# Reading a binder helix by helix: a modelled minibinder on a DUF2087 domain protein

The target is a DUF2087 domain-containing protein from Streptomyces, and the binder is a small helical protein of 82 residues. Here are the two chains.

Target sequence: MSRALLSALADPERLKLYASIVRFGDAAEAAAGKAGQKHLARLIKAGLIEPLPDGSFKADASVFQDALAAETQGEEQGVPKELRPFFTEGRLRSMPMRPAVRHELLAYLVRSLFEEAHPYTEPEVNQRFATVHDDSAMLRRYCVEGGLLRRTKDGASYQAA

Starting binder sequence: SRALREFERAFGRAGSLAERIRAALRYQRSPDADPLAIVDFFARRFGRPPRSERERRSAAESARTPRGLARVLVDFLFGLDD

Predicted structure:
């Protein structure tokens, strides 16, 4: 999310840490101590650095390119602005960690993929979610648990709630 | 599994975030790596169980990539919010 990227760099010491990783690729010295490890954690969380197998890090400018591409693709496909960072080329690339944002994303998917007052079989539900994500069963379960899809007791039929 | 036990020992000896990530990435590359097992380990180790099965599975899905695994670890270790 673009706000998360801005927040991650809006601290002078964390900005310096990021710049050091961009230039040298070594986070060991800069990540010493509790404060340094928290700064490193926030850069990891924002997607600004990528871990390497040896536990070192490299800066990843592609996160900015991906965010810009997601904005453009979401605009072309009618995705709400606040949800665009989670989509790439019309597909869901990441699930929001915050429950409220995740619910909004799932509600958008249900509105986008399913007609109101229309029953669907489980394979039909899976097929529609598969157009946006490889793990269609995960999305189906999230939507049922979140009250966005209703299903009959035998699981034979699903309907947008 | 043997890979999971080796991971747990290496993770327990680690003194830094970088060392913990290294241990987790080594486990992730093993043939029998299980994203749910590593999420369950983090939840136990840091006393922060996922609030639901859905959140547990979501964390496991994120943990399938090196970038996602590091994010999941820092969430458990530091209790970071988005």
């Amino acid at each position: 999310m673009s706000r998360a990227l801005l927040s991650a760099l809006a601290d002078p010491e964390r900005l310096k840490l990021y710049a050091s990783i961009v230039r040298f690729g070594d986070a060991a010295e800069a990540a010493a101590g509790k404060a340094g490890q928290k700064h490193l954690a926030r850069l990891i969380k924002a997607g600004l650095i990528e871990p390497l197998p040896d536990g070192s890090f490299k800066a990843d400018a592609s996160v900015f390119q991906d965010a810009l591409a997601a904005e453009t693709q979401g605009e072309e496909q009618g995705v709400p602005k606040e949800l665009r960072p989670f989509f790439t080329e019309g597909r869901l690339r990441s699930m929001p960690m915050r429950p409220a944002v995740r619910h909004e994303l799932l509600a958008y998917l249900v509105r986008s993929l399913f007609e109101e007052a229309h029953p669907y079989t489980e394979p039909e539900v899976n097929q529609r979610f598969a157009t946006v994500h490889d793990d269609s069963a995960m999305l189906r379960r999230y939507c049922v648990e979140g009250g966005l899809l209703r299903r009959t007791k035998d699981g034979a039929s699903y309907q947008a709630a | 599994s043997r890979a999971l036990r080796e991971f747990e020992r290496a993770f327990g000896r680690a003194g830094s975030l970088a060392e913990r990530i290294r241990a987790a990435l080594r486990y992730q590359r093993s043939p029998d790596a299980d994203p749910l097992a590593i999420v369950d380990f983090f939840a136990r180790r840091f006393g922060r169980p996922p609030r639901s099965e859905r959140e547990r599975r979501s964390a496991a899905e994120s943990a399938r990539t090196p970038r996602g695994l590091a994010r999941v670890l820092v969430d458990f270790l530091f209790g970071l919010d988005d």

Now the site. Three stretches of the binder face the target. Helix 2 lays Leu17 against the target's Leu40 and Ala41, Ile21 against Phe57, and Leu25 against Pro51, while the side chain of Arg22 hydrogen-bonds to the backbone of Asp54. Helix 5 runs alongside: Ala70 sits on Pro51, Val74 on Ala41 and Ile44, and Phe78 on Gln37, Lys38 and Ala41. Charges frame these contacts, with the binder's Arg67 bridging to Glu50 and Asp60, and its Asp75 to Lys45. Just past helix 5, Leu80 in the tail also touches Ala41.

Everything here is computed, not measured: when I say that binding changes, I mean that a structure prediction model scores the variant's interface differently. Each step is compared with the best design so far, the parent sequence.

## Helix 5 and the chain end

Step 1 combines three mutations, Pro66Met + Ala70Phe + Asp82Ile. The variant scores far below the parent sequence, which stays as it is. In the parent, Ala70 rests on the target's Pro51, Pro66 only grazes that same residue, and Asp82 sits loosely near Lys45. With the mutations, the model no longer places the binder with confidence, so there are no new contacts to read. One possible reason is size: methionine and phenylalanine are both bulkier than alanine, and position 70 may have little room against Pro51. The three changes came together, so none can be singled out.

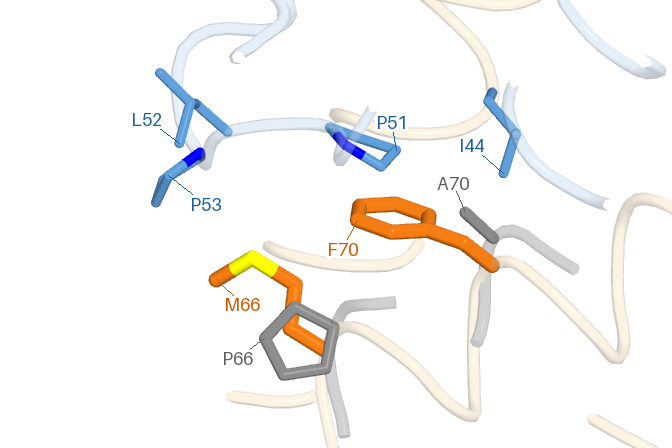
Close-up of Ala70Phe and Pro66Met with target residues Ile44, Pro51, Leu52 and Pro53; the old side chains are gray, the new ones orange and the target's residues blue. Throughout, dashed lines are the polar contacts of just the one model drawn; a bond that most other predictions lack is treated as absent in the text.

## Helix 2 and the loop before it

Step 2 moves to the other helix with Ser16Ile + Leu17Gln + Arg29Ile. The calculation strongly disfavors this trio, and the parent sequence is kept. Leu17 has been packing on Leu40 and Ala41, with its backbone hydrogen-bonded to Gln37. Ser16 lies lightly against Gln37, and Arg29 against Pro53. Again the model loses its confident placement. Glutamine is polar where leucine met two nonpolar side chains, which may be part of the cost, though the other two mutations could matter as much.

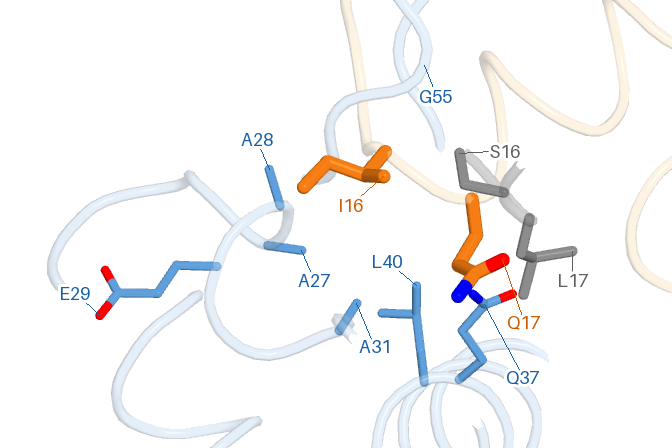
Close-up of Leu17Gln and Ser16Ile, laid onto the earlier design's pose, with target residues including Gln37, Leu40 and Gly55.

Step 3 is a single mutation, Ala18Phe, also on helix 2. The modelled interaction gets stronger, and this variant becomes the parent sequence. Ala18 had little more than a light touch on Gly55. Phe18 reaches Ile21, Asp26, Glu29, Leu40, Ile49 and Phe57 of the target, and its backbone hydrogen-bonds to Glu29. Its neighbors gain too: Ser16 and the backbone of Leu17 hydrogen-bond to Glu29, and Arg22 forms a salt bridge with Asp26. A large aromatic side chain probably suits this spot because it can cover nonpolar surface that alanine is too small to reach. Since nothing else changed, the gain belongs to this mutation.

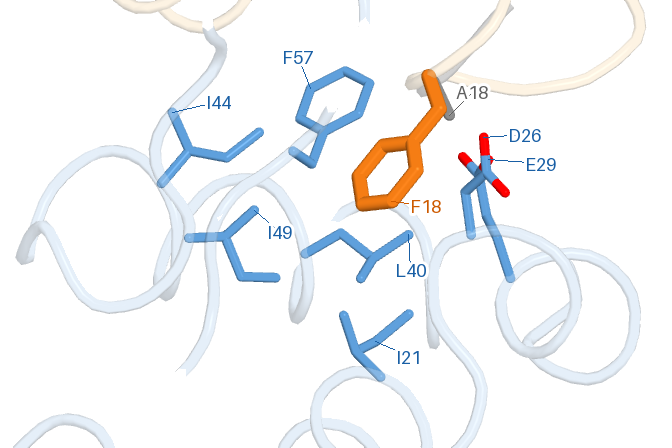
Close-up of Ala18Phe, with the old binder laid onto the new pose, and target residues including Ile21, Glu29, Leu40 and Phe57.

## The far end of helix 5 and the tail

Step 4 brings Leu36Phe + Arg71Asp + Leu80Phe. By the model, this variant is more likely to bind, and it takes over as the parent sequence. Position 36, on helix 3, has no steady contact with the target before or after. At position 71, arginine only skims Ile44, Lys45 and Met138, whereas aspartate settles against Lys45. At position 80, phenylalanine keeps leucine's contacts with Ala41, Arg42 and Lys45 and adds Lys38, although the backbone hydrogen bond to Lys45 goes. Arg67 also loses its salt bridge with Glu50. A negative side chain beside a lysine is a sensible exchange for a positive one, and that may contribute. The step does not show which mutation carries the gain.

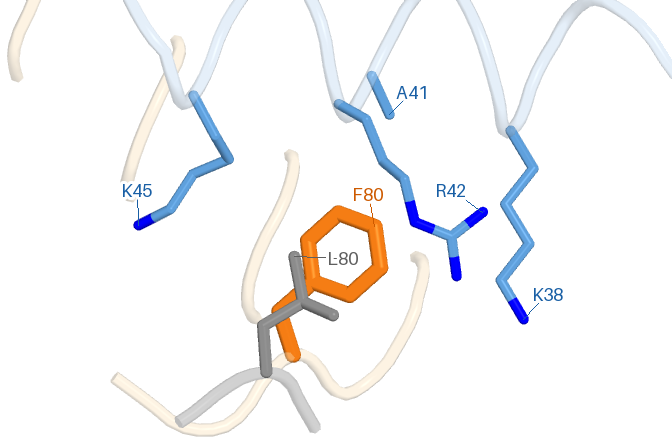
Close-up of Leu80Phe with target residues Lys38, Ala41, Arg42 and Lys45.

## Aromatic side chains on both helices

Step 5 is Phe18Ala + Phe78Met + Phe80Val, three aromatic residues replaced at once. The predicted binding collapses, and the parent sequence holds its place. Phe18 was covering the patch from Ile21 to Phe57, while Phe78 and Phe80 both lay on Lys38 and Ala41. No confident placement survives. All three replacements lack an aromatic ring, and losing that much contact surface together is a likely cause. How the loss divides among them is unknown, although step 3 already showed alanine to be the weaker choice at position 18 in an earlier background.

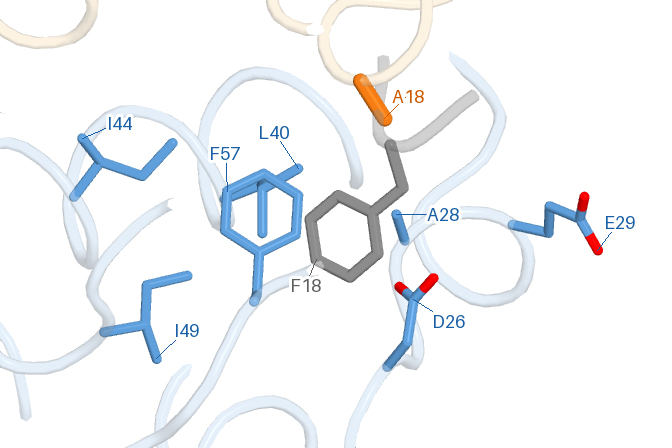
Close-up of Phe18Ala with target residues including Asp26, Glu29, Leu40 and Phe57.

Step 6 combines Arg22Val + Pro66Phe + Phe78Gly. This variant, too, falls far below the parent sequence, which carries on unchanged. Arg22 was holding a salt bridge with Asp26, a side-chain hydrogen bond to the backbone of Gly55, and packing against Gly55 and Phe57. Pro66 was resting on Leu52 and Pro53, and Phe78 on Gln37, Lys38 and Ala41. The model finds no reliable pose for the variant. Valine has no charge to offer Asp26 and glycine has no side chain at all, so lost contacts may explain much of the drop, but the mutations cannot be separated.

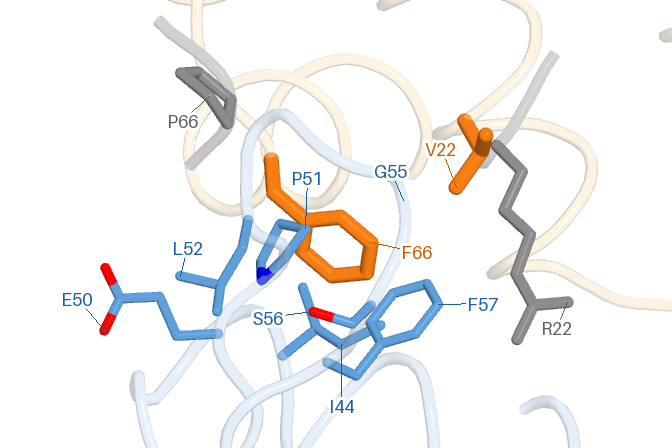
Close-up of Arg22Val and Pro66Phe, laid onto the earlier design's pose, with target residues including Pro51, Leu52, Gly55 and Phe57.

## Helix 4 and its neighbors

Step 7 is Glu55His + Ser62Ala + Leu77Glu. The calculation favors it, and it becomes the parent sequence. Positions 55 and 77 have no steady target contact in either version. Ser62 had none either, but Ala62 now packs on Met97. Nearby, Glu61 forms a salt bridge with Arg141 and packs on Tyr142, while Arg64 comes close to Arg141, a pairing of like charges. A small nonpolar residue beside methionine is plausible chemistry, yet the contacts don't settle which mutation matters.

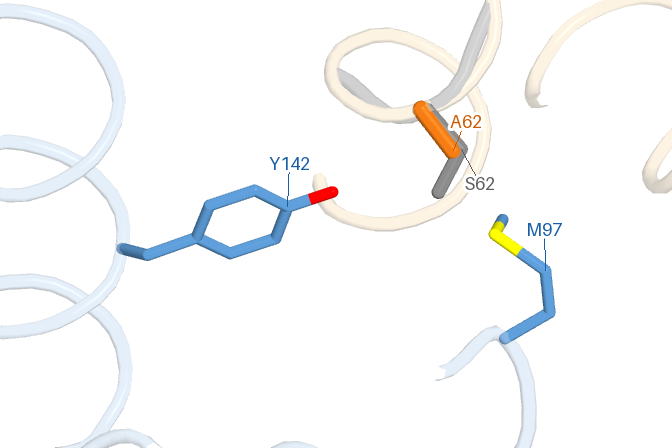
Close-up of Ser62Ala, with the old binder laid onto the new pose, and target residues Met97 and Tyr142.

Step 8 tries Phe18Leu + Ser58Ala + Asp71Arg. The modelled interaction gets weaker, and the parent sequence remains. Leu18 touches Ala28, Leu40 and Phe57, but gives up much of phenylalanine's reach and the backbone hydrogen bond to Glu29. Arg71 leaves Lys45, which Asp71 had bridged, and packs on Ile44. Ala58 loses the light contacts serine made with Arg102, Tyr142 and Glu145. The whole pose shifts, and Arg67 recovers a salt bridge with Glu50, evidently without making up the difference. Leucine's smaller side chain may be one factor among several.

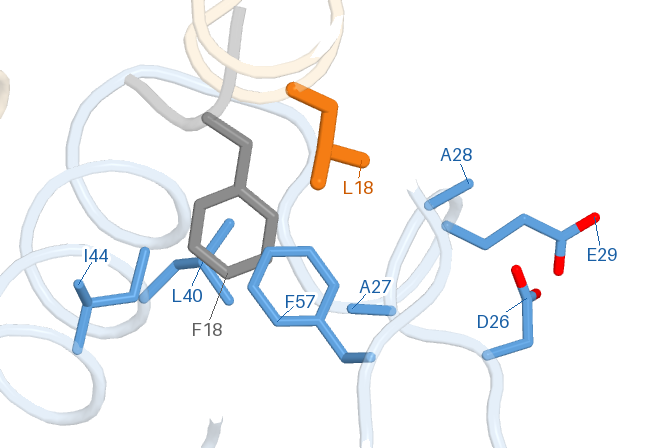
Close-up of Phe18Leu with target residues including Ala28, Glu29, Leu40 and Phe57.

Step 9 is a lone mutation, Arg57Lys, on helix 4. The score barely moves, and the parent sequence stays. Arg57 had a salt bridge with Glu145, while Lys57 shows no steady target contact despite keeping the positive charge. The model apparently gives that bridge little weight.

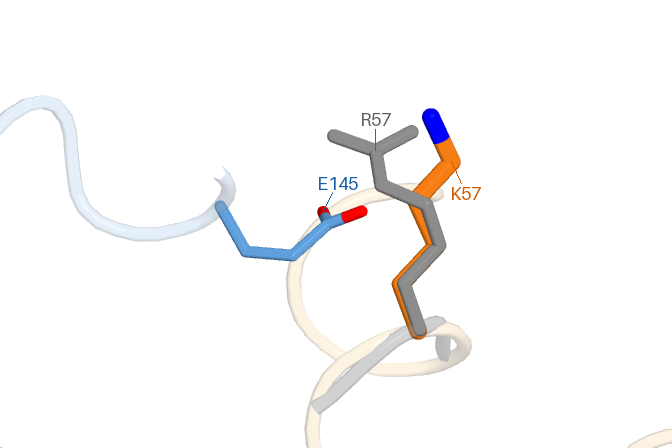
Close-up of Arg57Lys with target residue Glu145.

Step 10 joins Phe18Asn + Ser58Asn + Glu61Trp. It is far less likely to bind, by the model, and the parent sequence is retained. Asn18 keeps only Phe57 from phenylalanine's broad set of contacts, and the hydrogen bonds to Glu29 from Ser16 and Leu17 vanish, as does Arg22's bridge to Asp26. Trp61 merely brushes Tyr142, where Glu61 had packed on Met138 and Tyr142 and bridged to Arg141. Asn58 still lies lightly by Arg102 and Tyr142. A small polar side chain is a likely poor match for the nonpolar patch under position 18, but tryptophan's loss of charge at 61 could also count.

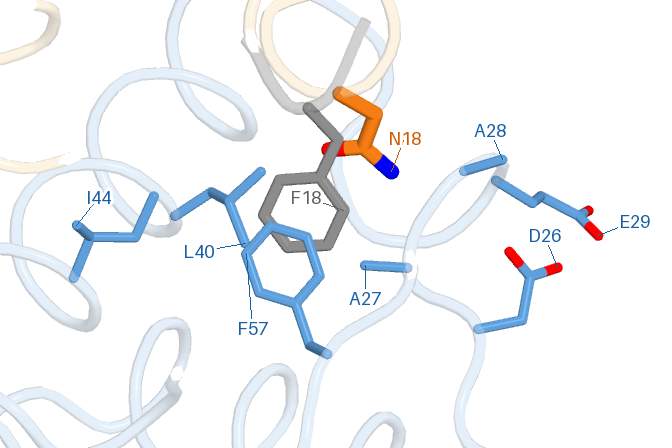
Close-up of Phe18Asn with target residues including Glu29, Leu40, Ile44 and Phe57.

## Helices 2 and 5 side by side

Step 11 is Arg22Thr + Arg67Val + Asp71Phe. The predicted interaction weakens drastically, and the parent sequence is kept. Arg22 loses the charge that paired with Asp26, and Asp71 the one that paired with Lys45. Arg67 had only loose contacts, around Lys45, Gly47, Pro51 and Ser94. The model offers no dependable pose. Removing three charged side chains together is a reasonable suspect, with no way to rank them.

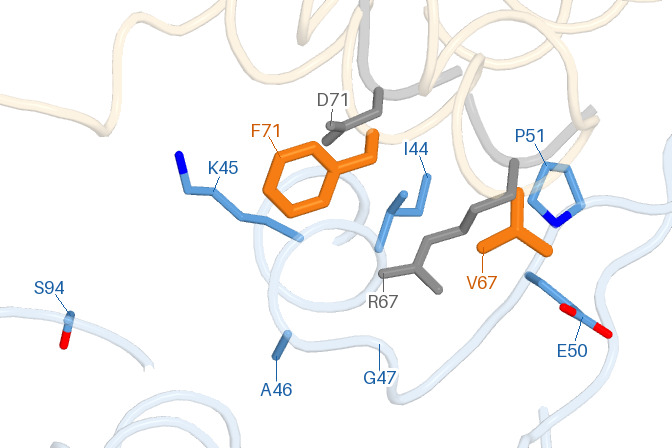
Close-up of Arg67Val and Asp71Phe with target residues including Lys45, Glu50, Pro51 and Ser94.

Step 12 changes one residue, Ile21Arg. That alone sends the score far down, and the parent sequence stands. Ile21 packs on the target's Phe57, and with arginine there the confident placement disappears. A charged side chain is probably a poor replacement for a nonpolar one facing an aromatic ring. Here the blame is not shared.

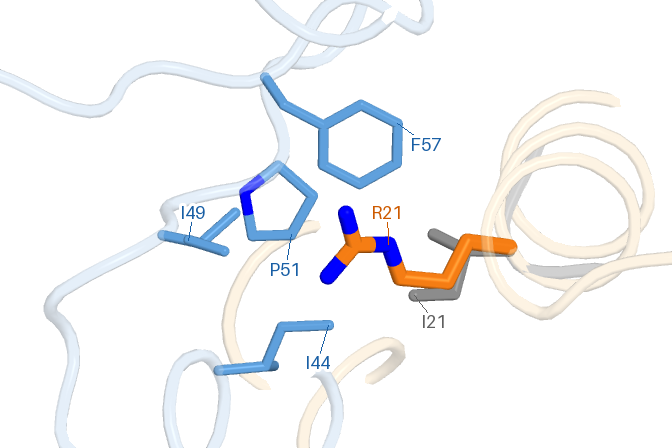
Close-up of Ile21Arg, laid onto the earlier design's pose, with target residues Ile44, Ile49, Pro51 and Phe57.

Step 13 returns to helix 5 with Pro66Leu + Arg67Asn + Ala70Met. The calculation disfavors it heavily, and the parent sequence doesn't change. Pro66 was on Pro53, Ala70 on Pro51, and Arg67 loosely placed between them. No trustworthy pose remains. Methionine, like the phenylalanine of step 1, is larger than alanine, so crowding at position 70 is again possible but unproven.

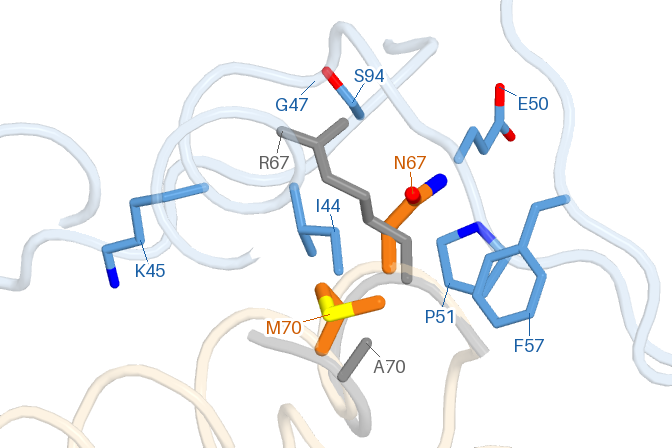
Close-up of Arg67Asn and Ala70Met, laid onto the earlier design's pose, with target residues including Lys45, Glu50, Pro51 and Ser94.

Step 14 isolates Ser58Ala. The result is essentially level with the parent sequence, which is kept. Ala58 still grazes Arg102 and Tyr142 but not Glu145, and Glu61 no longer packs on Tyr142. Serine's hydroxyl seems to contribute little here.

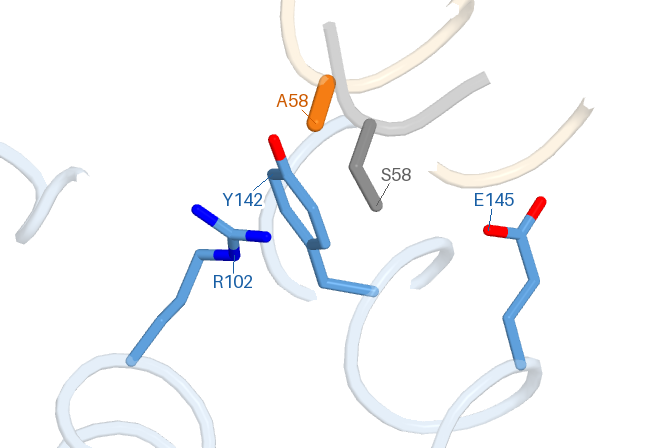
Close-up of Ser58Ala with target residues Arg102, Tyr142 and Glu145.

Step 15 is Asp71Gln + Val74Asn + Asp75Arg. It scores far below the parent sequence, which again survives. Asp71 and Asp75 both form salt bridges with Lys45, and Val74 packs on Ala41. With the mutations, the confident pose is gone. Taking away both negative charges near Lys45, and adding a positive one, likely hurts, while Asn74 may add to the damage.

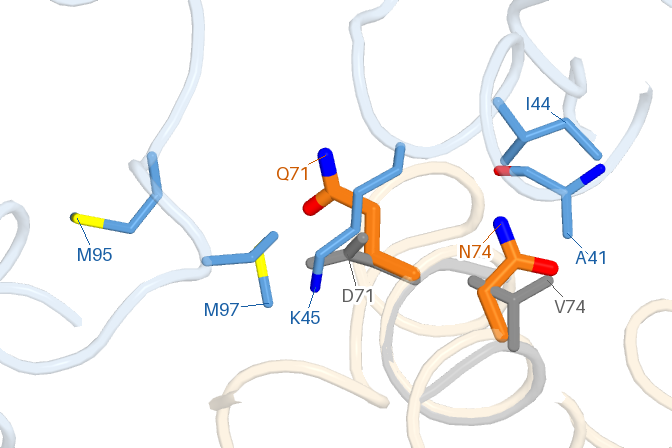
Close-up of Val74Asn and Asp71Gln, laid onto the earlier design's pose, with target residues including Ala41, Ile44, Lys45 and Met97.

## The whole interface

The best design is therefore the one from step 7, and the model scores it far above the starting binder.

Final binder sequence: SRALREFERAFGRAGSLFERIRAALRYQRSPDADPFAIVDFFARRFGRPPRSERHRRSAAEAARTPRGLADVLVDFEFGFDD

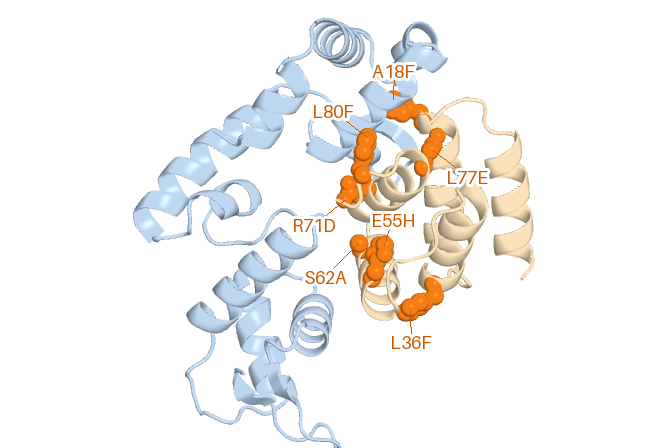
The whole final complex, with the target in pale blue, the binder in pale orange, and the side chains that differ from the start as orange spheres.

## What this target wants from a binder

The predictions favor a nonpolar helix 2. Position 18 has the clearest case: phenylalanine beats alanine on its own, and variants with leucine or asparagine there also score lower, though in mixed company. Position 21 should stay nonpolar against Phe57, since arginine alone is enough to ruin the prediction. Leu17 looks worth keeping for Leu40 and Ala41, on less certain evidence.

Around these, charge should match the target. Arg22 faces Asp26, while Asp71 and Asp75 face Lys45. Every variant that replaces one of these residues in the later designs scores lower, but always alongside other mutations, so their individual value is inferred.

On helix 5, the predictions favor keeping Ala70 small beside Pro51, Val74 nonpolar against Ala41, and aromatic residues at 78 and 80 over Lys38 and Ala41. These too rest on combined mutations. Helix 4 is more forgiving at its edge: Arg57Lys and Ser58Ala each change almost nothing. Ala62 beside Met97 and Glu61 beside Arg141 belong to the best design, but neither has been tested alone.

What to avoid, then, is a charge facing Phe57, a small or polar residue at position 18, and, more tentatively, extra bulk against Pro51 or positive charge beside Lys45.